The target was a DUF6881 domain-containing protein from Dyella: MEYIRVLWKGVGLGYPIEILLEIGPDGYQRRKVERFADGRVALASARFAEGDTRLDETPSPSLAEIDADPEFVAQRMTRMEFERAWNDGFLTRRATS

The starting binder was an antibody Fv: VH: QVQLQESGPGLVKPSQTLSLSCTVSGGSVSDSDFVWSWIRQYPGKGLEWIGYIYYEAYTKYNPSLKSRITISQHTSENQFSLKLNSVTVADTAVYYCARSNVDNLPRGALDIWGQGTMVTVSS VL: QSVLTQPPSASGSPGQSVTISCTGTSSNIFYPNYYSWYQHHPGKAPKLIISEDSKRPSGVPDRFSGSKSGNTASLTVSGLQAEDEAEYYCSSNNPRIGFVFGGGTKLTVL

Structure prediction before any mutation:
Amino acid sequence: MEYIRVLWKGVGLGYPIEILLEIGPDGYQRRKVERFADGRVALASARFAEGDTRLDETPSPSLAEIDADPEFVAQRMTRMEFERAWNDGFLTRRATS
Amino acid sequence: QVQLQESGPGLVKPSQTLSLSCTVSGGSVSDSDFVWSWIRQYPGKGLEWIGYIYYEAYTKYNPSLKSRITISQHTSENQFSLKLNSVTVADTAVYYCARSNVDNLPRGALDIWGQGTMVTVSS
Amino acid sequence: QSVLTQPPSASGSPGQSVTISCTGTSSNIFYPNYYSWYQHHPGKAPKLIISEDSKRPSGVPDRFSGSKSGNTASLTVSGLQAEDEAEYYCSSNNPRIGFVFGGGTKLTVL
Repeated sequence: MEYIRVLWKGVGLGYPIEILLEIGPDGYQRRKVERFADGRVALASARFAEGDTRLDETPSPSLAEIDADPEFVAQRMTRMEFERAWNDGFLTRRATS
Repeated sequence: QVQLQESGPGLVKPSQTLSLSCTVSGGSVSDSDFVWSWIRQYPGKGLEWIGYIYYEAYTKYNPSLKSRITISQHTSENQFSLKLNSVTVADTAVYYCARSNVDNLPRGALDIWGQGTMVTVSS
Repeated sequence: QSVLTQPPSASGSPGQSVTISCTGTSSNIFYPNYYSWYQHHPGKAPKLIISEDSKRPSGVPDRFSGSKSGNTASLTVSGLQAEDEAEYYCSSNNPRIGFVFGGGTKLTVL
């Protein structure tokens, strides 16, 4: 499992400003967290997806591919950091439903 | 039944500021569901998006024009405006205002347009 | 500085089908391009005919259809009628620039 934090600078309304990825050994996304400029957080997994937030249906971009794009700032993150962000978003979703 | 109508001078001299207004009917310019855009069409060329305004103060401008553009909302008149500074003959165009929905903006489109107003920049 | 490329013209006879292409340079690695299409008769407001690659707004005839493959969107006008003679623009919302239009395609009905 690989965990990547991506910042997307200068984007307009409706685009995520932060993207967190859990990527499996097969190169496919397993979970995704998107944060938006208005503070909204959306989650996606194989079991559910919120709003327009979806797992990619093709192999995920690697850290190196993301970092080569000047629109993004990418760095590795730990599993524990990802789980905190996932759980914070999941608890918020359950509390409002 | 939302309708948009552009208004402003048809003729502007070079180096002056072009000022246009768009009046919203059948809806509210301050409605947080919508984003309000300006677009222009040059004679013999295609459409160019100028910028949008969302809910009072969030603006985004086309980088090619950014230094010369100001878009503002005027809630009491139910209008939004375009100012374009230091105009030249190259700014001669038909100017349109248009609306889009904020909820799907990345996938979305300009669903309602005004009729357009011709602006000529001539010395 | 358009990032969307359209043919400058297209033509067809009444009753035929015409397809107009629109090619973007690429999506970024996370966000696919979504395309819209506008019909523009000179002297009138542009009219939205396709959104989100293939969705028709209410009131648009079903002979207008849209599709996407990779970074290329296509507008197909079937059962071509004289009133379809217009300029057609594709558009996409770029995350950093905002709305971007193609150069337009002048459709002539022969």

Binder residues are marked HC (heavy chain) or LC (light chain) and numbered sequentially along each chain; unmarked residues belong to the target. The site comprised a loop from K9 to P16, a hydrophobic surface including V6, W8, I19, I66 and F72, and nearby acidic residues. All structures and effects on binding were computed predictions, not measurements. Each mutant was made from, and compared with, the best design so far, termed the working design.

LC R96Q, in CDR-L3, was predicted to improve binding. The arginine had formed a salt bridge with E71. Glutamine gave this up but stayed against E71 and hydrogen-bonded to the K9 backbone, suggesting that a shorter, neutral polar group suited this edge of the loop. The mutation was retained.

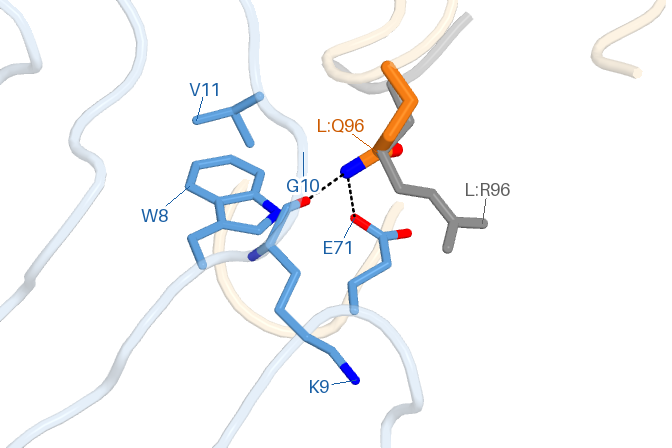
LC R96Q near target K9 and E71, with the old side chain in gray, the new one in orange and target residues in blue. Here and below, any dashes link polar atoms that lie close in one sampled model; the text goes by what most predictions agree on, which may be fewer bonds.

LC Y31K, in CDR-L1, gave a better predicted binder. Lysine preserved the tyrosine's contacts with W8 and P16, turned its hydrogen bond to E34 into a salt bridge, and added a hydrogen bond to the D52 backbone. A nonpolar stem ending in a positive charge probably matched this partly acidic site. It joined the working design.

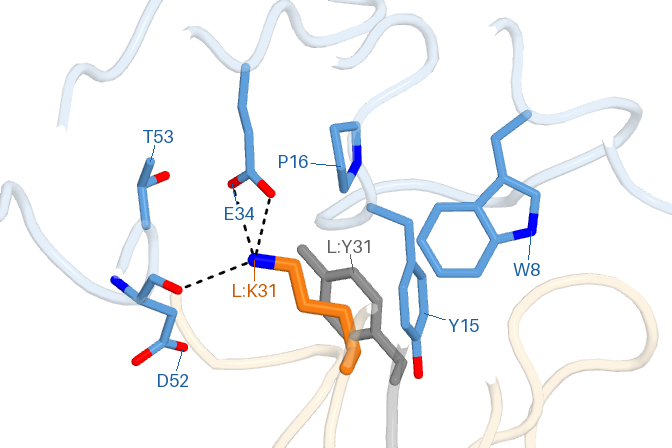
LC Y31K with target W8, P16, E34 and D52.

Predicted affinity was higher with LC I29F, also in CDR-L1. Isoleucine had touched I66 and F72, whereas the phenylalanine ring also reached P61, E65 and D69. The patch appeared to welcome a large nonpolar side chain, although the wider reach was not necessarily the source of the gain. This mutation was carried forward.

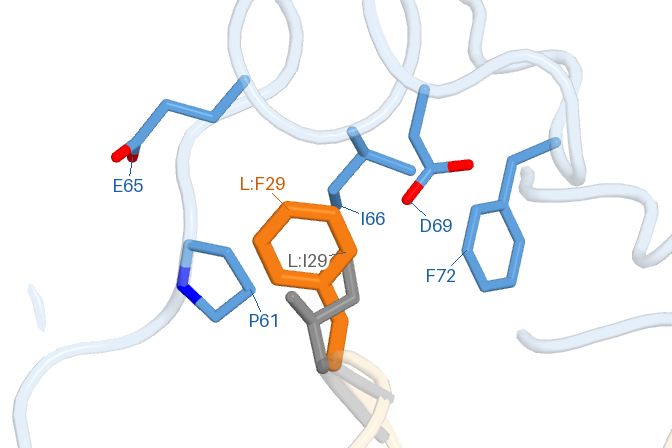
LC I29F with target P61, E65, I66, D69 and F72.

HC Y58F, in CDR-H2, was predicted to be harmless, with no clear gain. Both rings lay against L13, implying that the hydroxyl contributed little. The working design kept tyrosine.

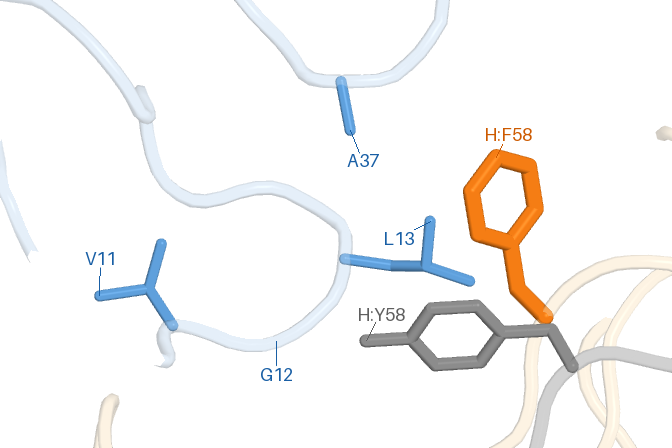
HC Y58F beside target L13.

LC F30Q was predicted to bind far worse. This CDR-L1 phenylalanine had nestled among V6, W8, I19, I66 and F72. Glutamine held only W8 and I19, and neighboring LC F29 lost E65 and D69. A polar amide was probably a poor filler for this hydrophobic pocket, and it was not kept.

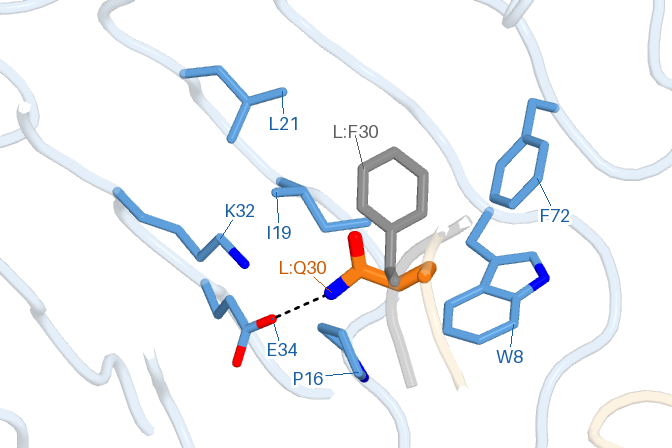
LC F30Q with target W8, I19 and F72.

LC F29N was predicted to impair binding severely. Asparagine lost the ring's contacts with P61, E65, I66, D69 and F72 and merely grazed D56. It was likely too small and polar to cover the patch, so phenylalanine stayed.

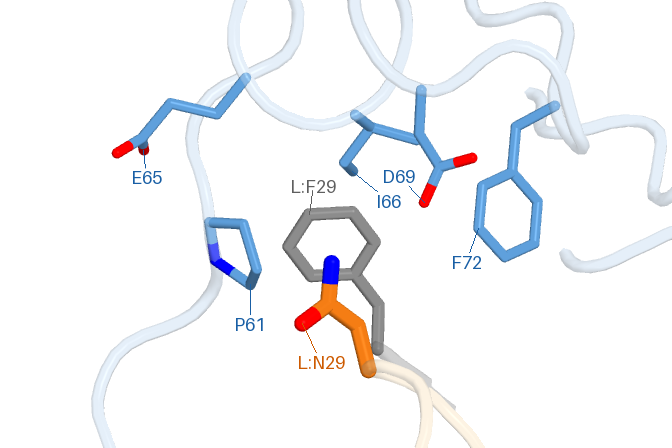
LC F29N with target P61, I66 and F72.

The combination of HC R107V, LC K31N and LC N94L was a much poorer predicted binder and was discarded. Beforehand, HC R107 in CDR-H3 had paired with D52 and LC K31 with E34, while LC N94 in CDR-L3 had only brushed Y15. The mutant could not be placed reliably on the target, so its contacts were unknown. Removing the positive charges was a plausible cause, but no single mutation could be blamed.

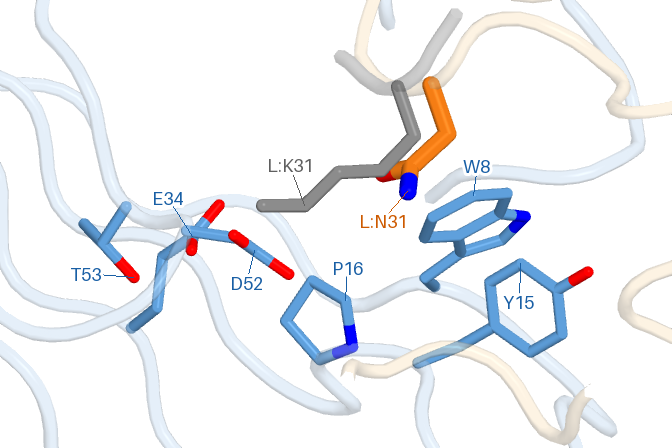
LC K31N, one of three mutations made together, with target W8, E34 and D52.

With LC P95V, in CDR-L3, predicted affinity was far lower. Valine kept proline's contacts with W8 and Y15 and its backbone hydrogen bond with G12, and also touched V11, while HC Y52 lost its packing against L13. These small changes did not explain so large a drop; proline may have held the loop in a favorable shape. It remained in place.

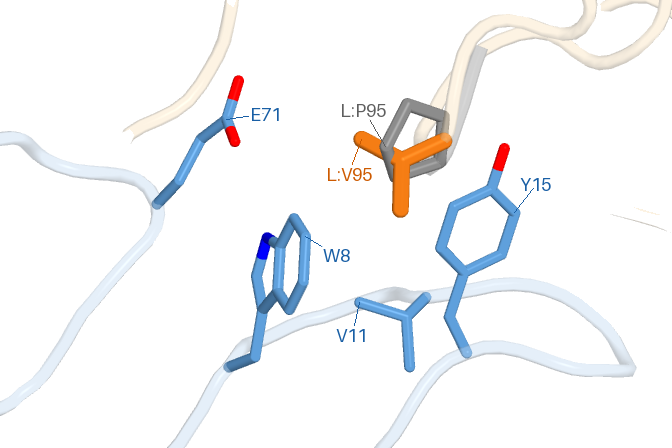
LC P95V with target W8, V11 and Y15.

LC K31M was predicted to be harmful. Methionine still lay against W8 and Y15 but lost P16, the E34 salt bridge and the hydrogen bond to the D52 backbone. Because the two side chains are similar in length, the result pointed to lysine's charged tip as the useful feature. Lysine was kept.

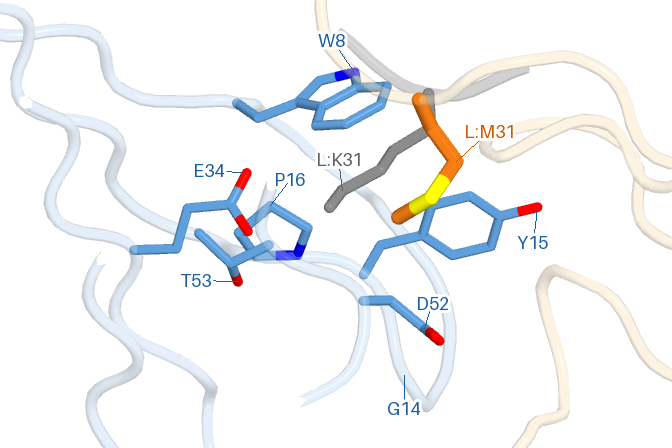
LC K31M with target W8, Y15, E34 and D52.

Together, HC Y58F, HC P106S and LC N28S were predicted to bind worse and were not adopted. HC F58 touched D38 as well as L13, HC S106 in CDR-H3 kept proline's contacts with G14 and Y15, and LC S28 in CDR-L1 stayed against W8. Nearby, LC F29 lost I66. Since HC Y58F alone had been neutral, the serines or the combination were more likely responsible, but the contacts gave no clear explanation.

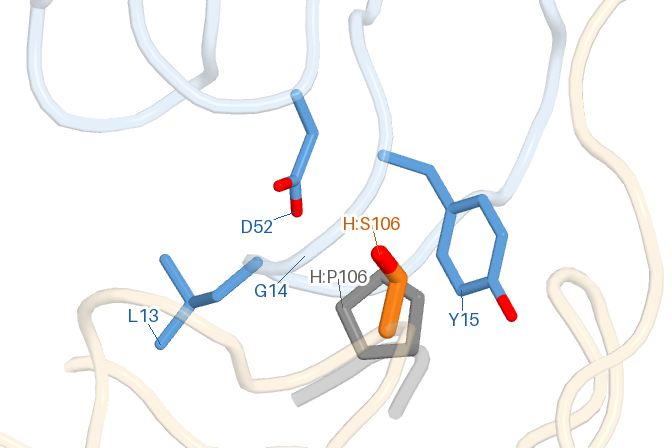
HC P106S, one of three mutations made together, with target G14 and Y15.

LC F30Y was predicted to impair binding strongly. Tyrosine kept W8 but left V6, I19, I66 and F72 for Y15 and P16, while LC F29 shifted toward V6, I19 and L21. As with glutamine, the pocket seemed to reject a polar group, here even on an aromatic ring. The working design was unchanged.

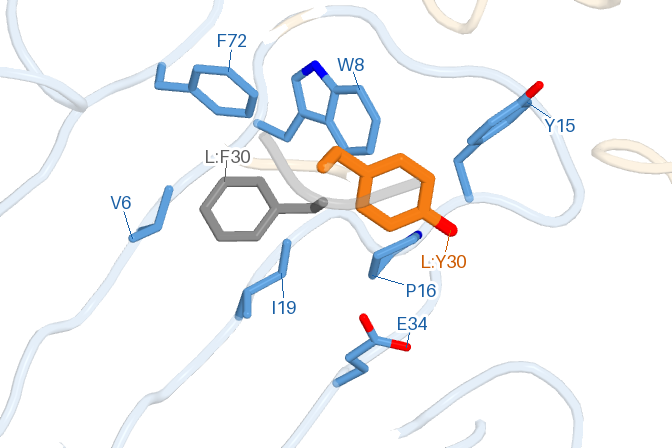
LC F30Y with target V6, W8, Y15, P16, I19 and F72.

LC F29L left predicted affinity about the same. Leucine touched only I66 and F72, while LC F30 gained L21 and P61 but lost W8, and LC Q96 gained a hydrogen bond to E71. These adjustments may have compensated for the smaller side chain. Aromaticity thus appeared unnecessary, although leucine's own contacts matched those of the less favorable isoleucine and could not explain the difference between them. Phenylalanine was retained.

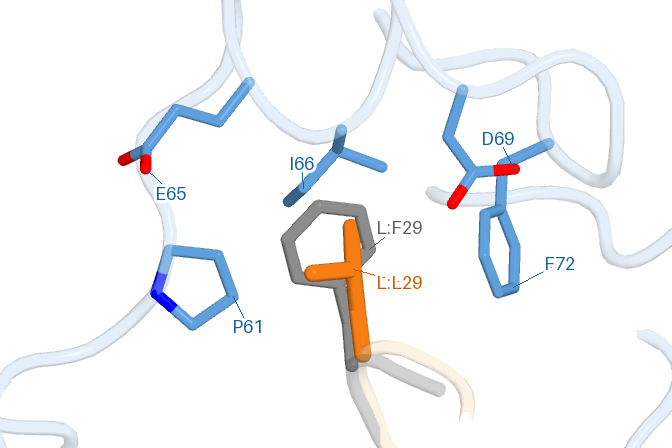
LC F29L with target I66 and F72.

The combination of HC K60F, HC V102Y and LC N93L was predicted to bind better. In CDR-H2, HC F60 extended lysine's G12 contact to V11. In CDR-H3, HC V102 had scarcely reached L13, whereas tyrosine hydrogen-bonded to D38 and R40. In CDR-L3, LC L93 preserved the backbone hydrogen bond to Y15 and added packing against it. Extra nonpolar coverage and new polar bonds were both plausible contributors, but none of the mutations was tested alone. All three entered the working design.

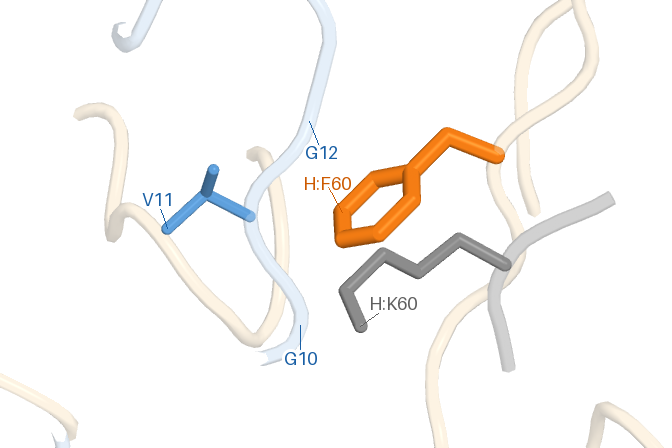
HC K60F, one of three mutations made together, with target V11 and G12.

HC D31S, in CDR-H1, was predicted to be neutral. Neither residue made a persistent contact with the target, so the lost charge probably lay too far away to matter. The mutation was not taken up.

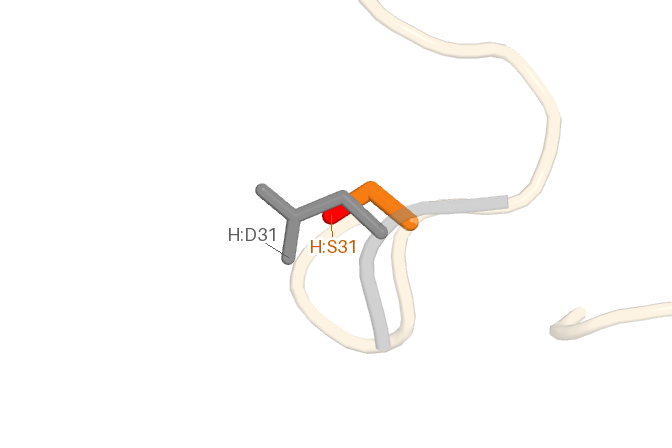
HC D31S, with no target residue close enough to be drawn.

HC A57R, in CDR-H2, made no appreciable difference to predicted binding. Like alanine, the long, charged arginine found no stable partner on the target, and alanine stayed.

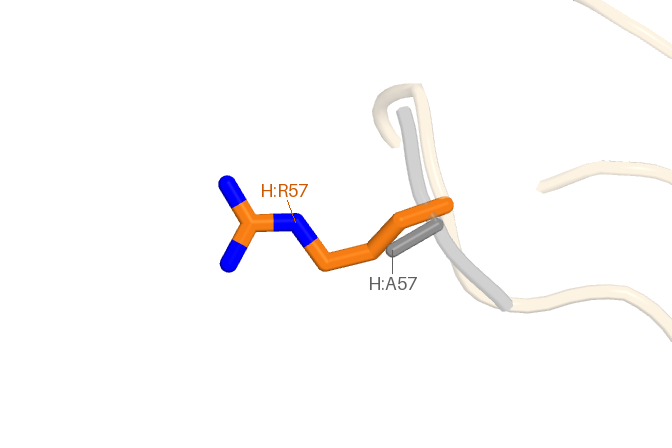
HC A57R, with no target residue within drawing range.

HC Y54E, in CDR-H2, gave a poorer predicted binder and was rejected. Tyrosine had rested against L13, but glutamate made no lasting contact, and HC Y58 lost its contact with D38. A carboxylate was probably ill suited to covering a leucine, particularly with acidic D38 nearby.

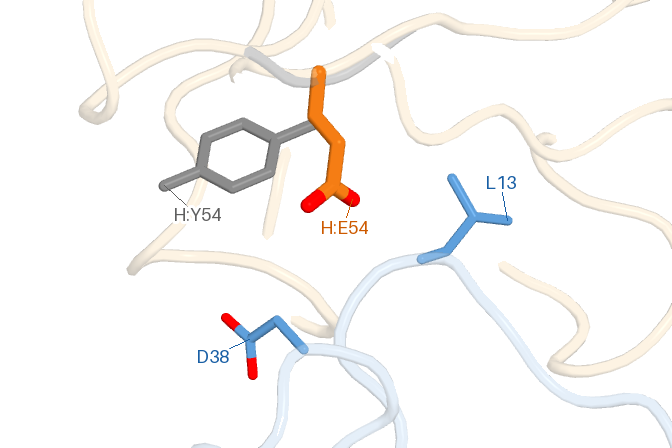
HC Y54E with target L13 and D38.

The best design overall carried HC K60F and V102Y with LC I29F, Y31K, N93L and R96Q. It had a confidently modelled interface and was predicted to bind far better than the starting antibody.

Its sequence was: VH: QVQLQESGPGLVKPSQTLSLSCTVSGGSVSDSDFVWSWIRQYPGKGLEWIGYIYYEAYTFYNPSLKSRITISQHTSENQFSLKLNSVTVADTAVYYCARSNYDNLPRGALDIWGQGTMVTVSS VL: QSVLTQPPSASGSPGQSVTISCTGTSSNFFKPNYYSWYQHHPGKAPKLIISEDSKRPSGVPDRFSGSKSGNTASLTVSGLQAEDEAEYYCSSLNPQIGFVFGGGTKLTVL

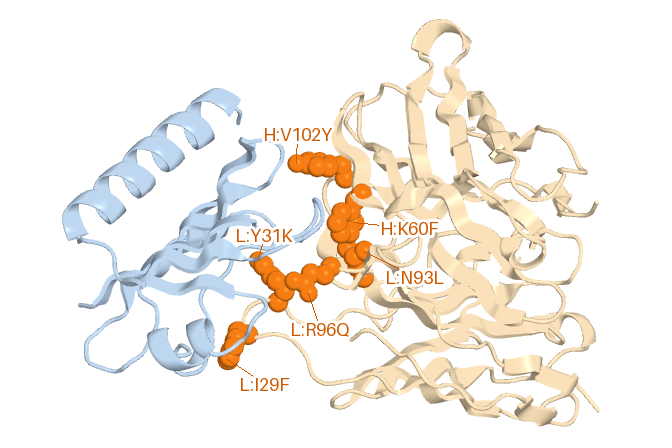
The final complex, with the target in pale blue, the binder in pale orange and side chains that differ from the start as orange spheres.

Overall, the predictions favored a hydrophobic anchor in CDR-L1 with a positive charge beside it: phenylalanine at LC 30 among V6, W8, I19, I66 and F72, phenylalanine or leucine at LC 29 against I66 and F72, and lysine at LC 31 to reach E34 and the D52 backbone. Along the target loop, they favored proline at LC 95, glutamine over arginine at LC 96, and aromatic cover for L13, with tyrosine at HC 54 and either tyrosine or phenylalanine at HC 58. HC F60, HC Y102 and LC L93 were supported only as a set, and the salt bridge from HC R107 to D52 was retained but never tested alone. The changes to avoid, by the same predictions, were polar groups at LC 29 or LC 30 (even a tyrosine hydroxyl at LC 30), loss of the charge at LC 31, valine at LC 95 and glutamate at HC 54.